User: What surface of the target does this nanobody cover?

The target, a DUF1659 domain-containing protein from Desulfosporosinus: MSVQSIPLNSALVVVYQAGLTALGAPIKKQKSLNYLRFDASDQALHDAAHTLFGLSQNPVVEVLNRKTFELIEE

The starting nanobody: QVQLQESGGGLVQAGGSLRLSCAASGSDVSDKAMGWYRQAPGKQREFVAISSGDVIIYAGSVKGRFTISRDNAKNTVYLQMNSLEPEDTAVYYCNVYRGGRNYWGQGTQVTVSA

The two are predicted to dock like this:
Amino acid sequence: MSVQSIPLNSALVVVYQAGLTALGAPIKKQKSLNYLRFDASDQALHDAAHTLFGLSQNPVVEVLNRKTFELIEE
Amino acid sequence: QVQLQESGGGLVQAGGSLRLSCAASGSDVSDKAMGWYRQAPGKQREFVAISSGDVIIYAGSVKGRFTISRDNAKNTVYLQMNSLEPEDTAVYYCNVYRGGRNYWGQGTQVTVSA
């Protein structure tokens, strides 16, 4: 018996600075776009994130490619 | 260095359709992320649709009604807008992400009457 991982999808996660606390520390938040095709390229996702945030007043801090797998027993 | 020109906006009754075009000049954009945004009066500009390689993303409010597509031979991106509602009234802006920068068109007005 062996376990296989089955690719399901990707999520584009954009971490951005949403403001400052009263003491001046950055507030980070995320926007996620889920259920994208699993084999979406890193370049396509990166560029999509910067397009999405192209006029945002909230600077992009990180762009993450989050992949989801189903683990199954054969 | 890249210039974007939107066209195809206008006045349409609710339930109608429009097709917006965004022609790029000055650089080939066929492999670049391009998108559509809109700004309704008194509101912030919001994303509508993005095409980046094999990734296509829609805002939830337009999914199923709007379709982004490309014609690389014409260096042009389109937004087909079906089942238009008065809430879709806005100035629609095209953009491209290229060389670490976003470039924007001047926008085209879409007005949907009840």

Reply: It covers one face of a target helix, from A44 to L52, along with the flanking loops and L33 on a nearby strand. All structures and binding effects here come from computed models, not measurements. Numbering is sequential along each chain, not by an antibody scheme. Each trial is compared with the parent sequence, the best design so far.

User: Binder Y97, in CDR3, rests against target D47 and H50. Weaker or stronger: the binder with Y97I?

Reply: Weaker, by prediction, so tyrosine stays. The variant has no reliable modelled placement, so contacts cannot explain the loss. A short, branched side chain may fit this spot poorly.

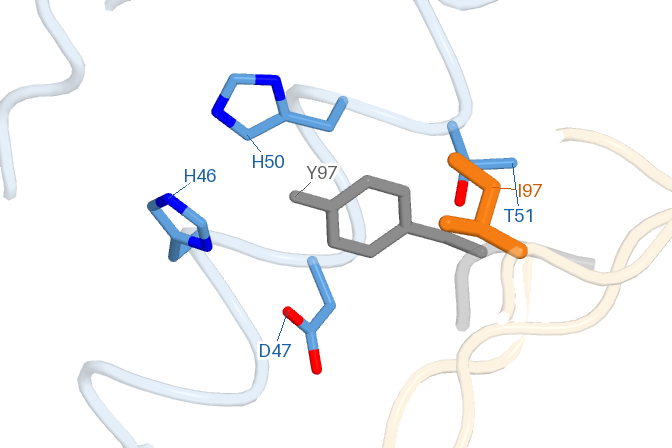
Y97I beside target D47 and H50, with the old side chain gray, the new one orange and target residues blue. Dashes in these pictures mark polar contacts in a single prediction; some don't hold up in repeat predictions, and the text doesn't count them.

User: In CDR2, S52 touches target A44 and A48 and hydrogen-bonds to the A44 backbone, while I57 meets target L33. Is binding better after S52Y/I57T/Y97I, or not?

Reply: It is predicted to be far worse, with no dependable pose, and the set is dropped. Tyrosine may crowd the helix at position 52, though its effect isn't isolated.

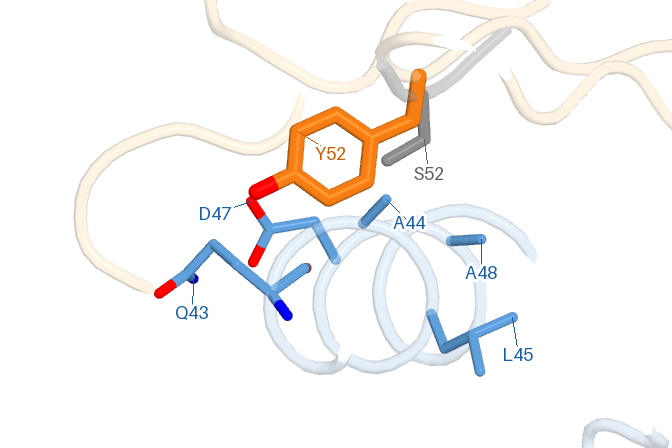
S52Y laid onto the parent's pose, near target A44 and A48.

User: Y97A removes the ring that meets target D47 and H50. Is this variant a poorer binder than the parent sequence?

Reply: Yes, a poorer one in the prediction, and it is discarded. Its placement is uncertain, but alanine is probably too short to reach those residues.

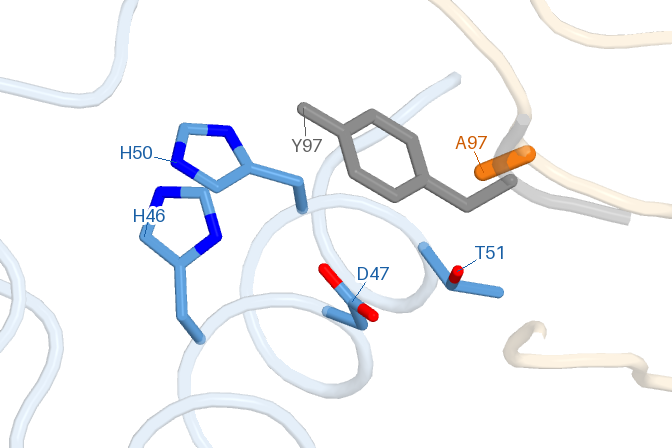
Y97A with target H46, D47, H50 and T51.

User: In CDR2, I50 touches target A48, T51 and L52, and G53 grazes target A44. Y97 still faces target D47 and H50. Briefly: I50L/G53E/Y97F and binding?

Reply: Essentially no predicted effect, so the parent sequence stays. L50 keeps the same partners, E53 touches target A44 and hydrogen-bonds to target S41, and F97 meets target H46, D47 and H50. Binder V55 loses target A40 and A44, so gains and losses may cancel.

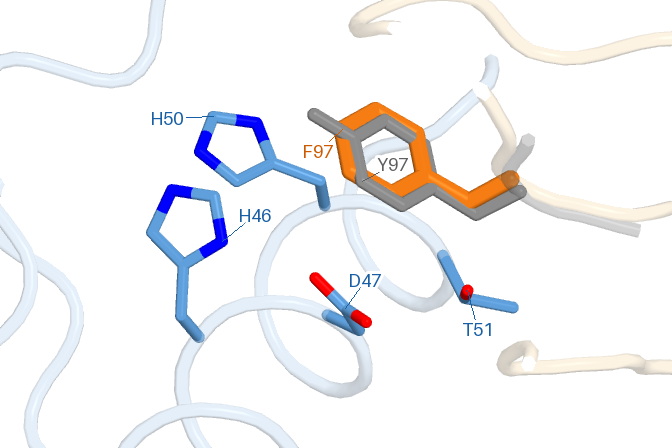
Y97F beside target H46, D47 and H50.

User: Also in CDR2, D54 touches target R37 and lies near target D39, while V55 meets target A40, A44 and L45. True or false: I50D/D54L/V55A changes binding very little.

Reply: False; predicted binding deteriorates sharply, and the set is rejected. No trustworthy pose emerges. Burying a charge at 50 or shrinking 55 could be costly, but this trial cannot separate the substitutions.

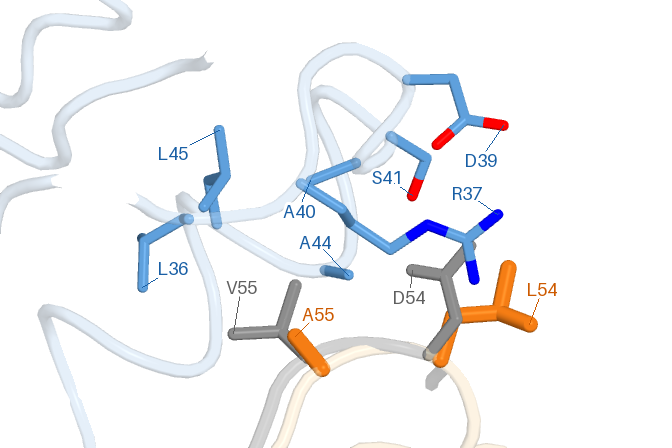
D54L and V55A laid onto the parent's pose, near target R37, D39, A40 and L45.

User: A33, in CDR1, sits against target D47. Rank A33S against the parent sequence: which binds more strongly?

Reply: The variant appears stronger in the model, and A33S is carried forward. Serine keeps that contact and adds a hydrogen bond to target T51. Its hydroxyl probably helps by supplying a polar partner with little extra bulk.

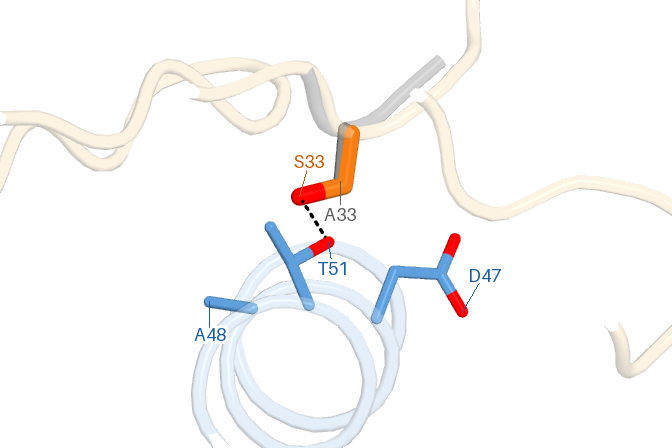
A33S with target D47, A48 and T51.

User: Back to I50, against target A48, T51 and L52. Weaker or stronger: the binder with I50L alone?

Reply: Neither, as computed, so isoleucine stays. Leucine reaches the same residues, although binder V55 loses target A44. The two hydrophobic isomers seem interchangeable here.

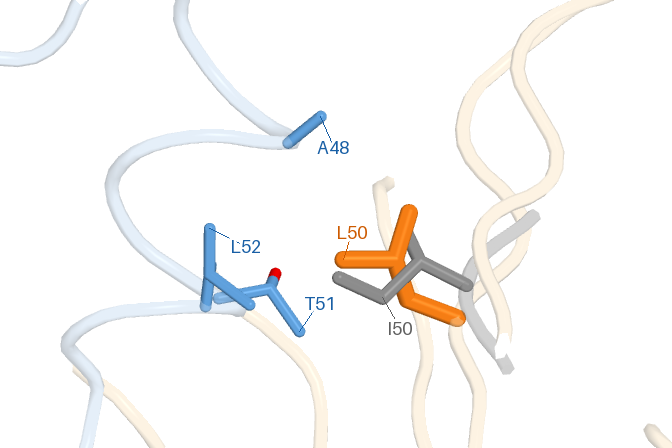
I50L facing target A48, T51 and L52.

User: D54 now touches target R37 and A40 and hydrogen-bonds to the backbone of target S41. Is binding better after D54L, or not?

Reply: Better, yes, by prediction, and D54L joins the parent sequence. Leucine gives up the hydrogen bond but lies along target R37, D39 and A40. Removing a negative charge near that aspartate probably helps. This also suggests that the earlier I50D/D54L/V55A loss comes from its other substitutions.

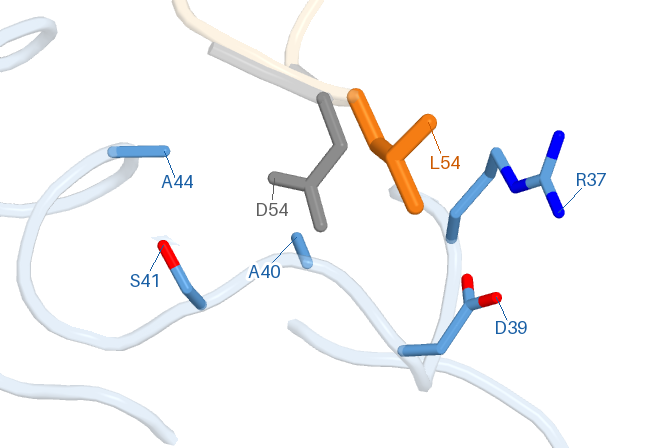
D54L beside target R37, D39, A40 and S41.

User: Y97S puts a small polar group where the ring meets target D47 and H50. Is this variant a poorer binder than the parent sequence?

Reply: Yes, it is predicted to be far poorer and is not kept. Serine touches only target T51. Binder Y37 also gains target T51, and binder R98 forms a salt bridge with target D47, but these apparently cannot make up for the lost reach at 97.

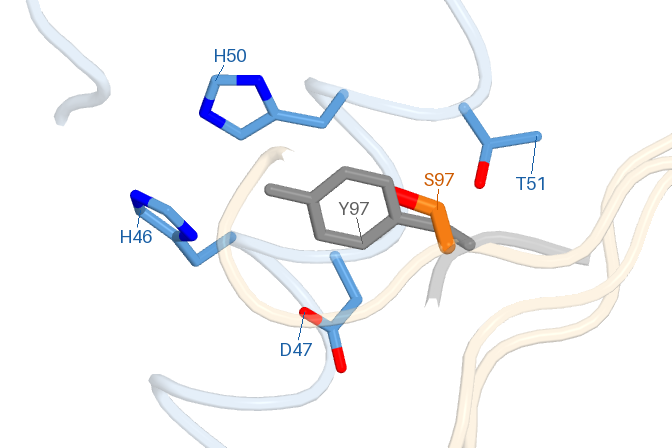
Y97S near target D47, H50 and T51.

User: I57 leans on target L33. Briefly: I57F and binding?

Reply: No appreciable effect is predicted, so I57 remains. Phenylalanine meets the same leucine, and binder V55 picks up target L36. This hydrophobic edge seems to accept a ring without rewarding it.

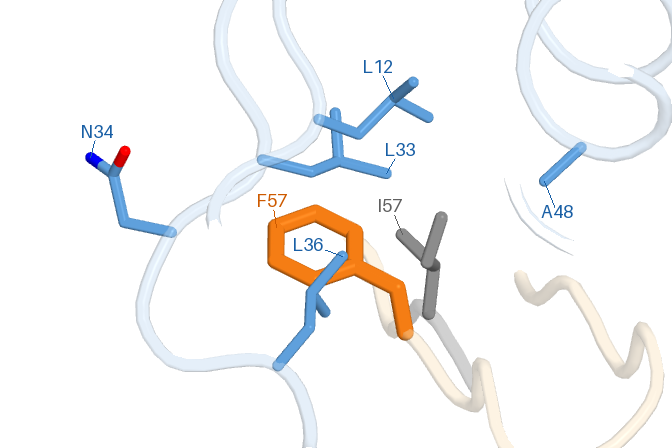
I57F with target L12, L33 and L36.

User: N102, in CDR3, hydrogen-bonds to the backbone of target H50. True or false: N102L changes binding very little.

Reply: False; modelled binding improves, and N102L is kept. Leucine trades the hydrogen bond for contact with target T51 and G54. Glycine leaves an open surface at the helix end, which a nonpolar side chain may cover well.

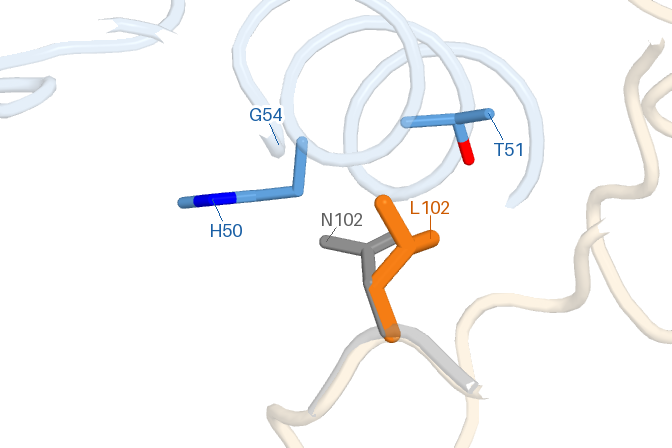
N102L beside target H50, T51 and G54.

User: N95, also in CDR3, only brushes target T51. Which binds more strongly, N95R or the parent sequence?

Reply: The parent sequence, by a wide predicted margin, so it stands. The variant cannot be placed with confidence. A long, charged arginine may not fit between the two proteins.

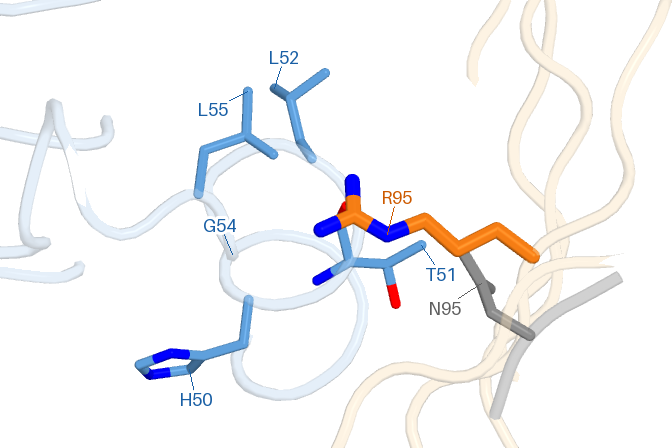
N95R near target T51, L52 and L55.

User: At that same glancing contact with target T51, weaker or stronger: the binder with N95P?

Reply: Neither, in the prediction, and N95 stays. Proline makes no consistent target contact, suggesting that asparagine contributes little directly.

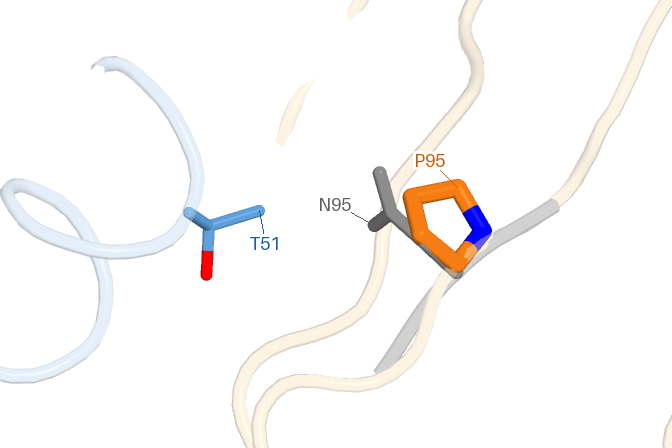
N95P with target T51.

User: I50 touches target A48, T51 and L52, Y97 meets target D47 and H50, and its CDR3 neighbour R98 has no steady partner. Is binding better after I50V/Y97Q/R98M, or not?

Reply: Better, yes, as computed, and all three are carried forward. V50 keeps target A48 and T51, Q97 hydrogen-bonds to target D47 while touching target H50, and M98 has no lasting contact. Glutamine may offer the reach that isoleucine, alanine and serine lack, but no single substitution can be credited.

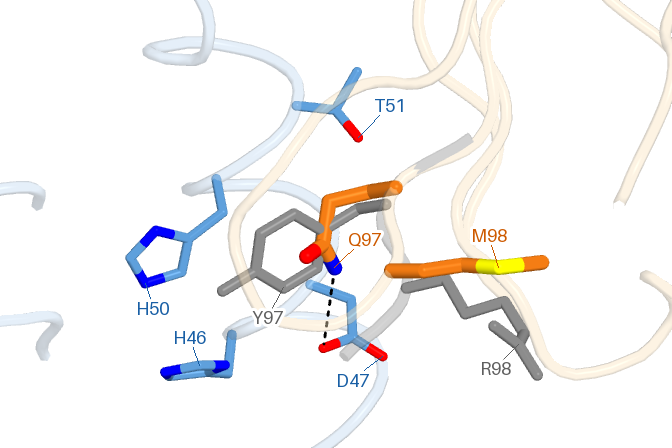
Y97Q and R98M near target D47 and H50.

User: S52 still hydrogen-bonds to target A44, V55 touches target A44, L45 and A48, and L102 covers target T51 and G54. Is S52R/V55A/L102V a poorer binder than the parent sequence?

Reply: Yes, far poorer by prediction, and it is set aside. Without a credible pose the cause is uncertain. Arginine may crowd the helix, while the two smaller side chains may cover less of the target.

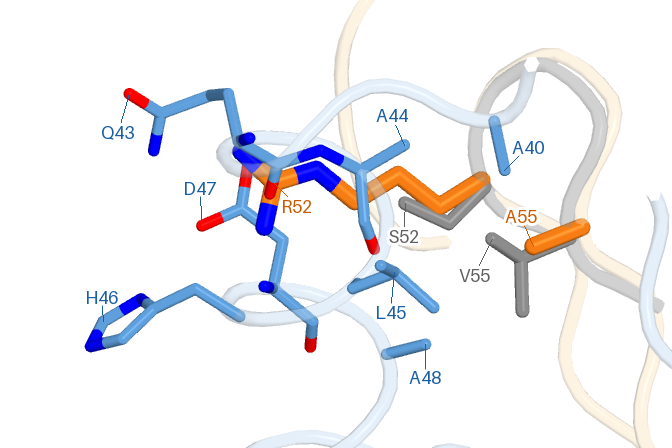
V55A and S52R laid onto the parent's pose, near target A44, L45 and A48.

User: S52E changes only that serine, next to target A44 and A48. Briefly: S52E and binding?

Reply: It greatly impairs predicted binding, so serine stays. No convincing pose emerges. Glutamate is larger and, when charged, cannot donate serine's hydrogen bond. A need for a small donor would also fit the losses in the variants carrying tyrosine or arginine here.

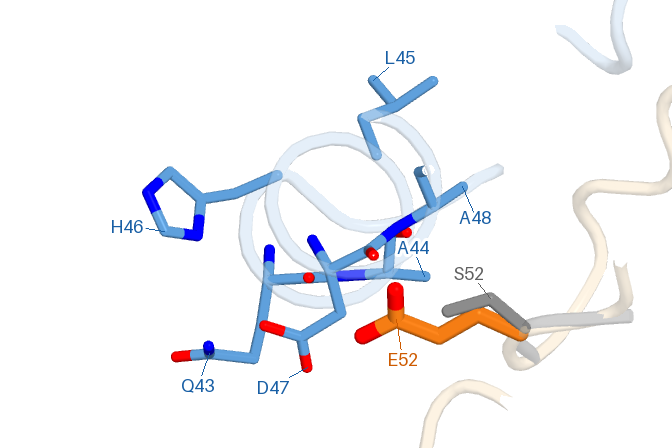
S52E laid onto the parent's pose, near target A44, D47 and A48.

User: Which design is best overall?

Reply: The one carrying A33S/I50V/D54L/Y97Q/R98M/N102L, which is predicted to bind far better than the start and has a confidently modelled interface.

Its sequence: QVQLQESGGGLVQAGGSLRLSCAASGSDVSDKSMGWYRQAPGKQREFVAVSSGLVIIYAGSVKGRFTISRDNAKNTVYLQMNSLEPEDTAVYYCNVQMGGRLYWGQGTQVTVSA

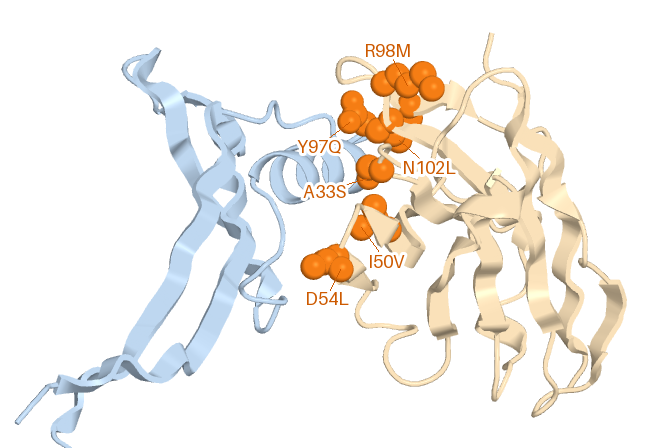
The final complex, with the target pale blue, the binder pale orange and side chains that differ from the start as orange spheres.

User: What does this target want from a binder?

Reply: The predictions favor small hydrogen-bonding residues against the helix: S33 for target T51 and S52 for the backbone of target A44. They favor leucine near either end, at binder 54 against the target's R37 to A40 loop and at binder 102 over target T51 and G54. Binder 97 seems to need enough reach for target D47 and H50, as with an aromatic ring or glutamine, while 50 suits an aliphatic side chain.

Binder V55 covers target A44, L45 and A48, and isoleucine or phenylalanine at 57 meets target L33. The framework makes contacts too, though no trial tests them: Y37 hydrogen-bonds to the backbone of target T51 and L52, F47 meets target L52, and R45 and W104 touch target L55.

The predictions argue against large or charged residues at binder 52, arginine at 95, and alanine, serine or isoleucine at 97. Aspartate at 50 and alanine at 55 are also suspect, though they appear only in combination with other substitutions.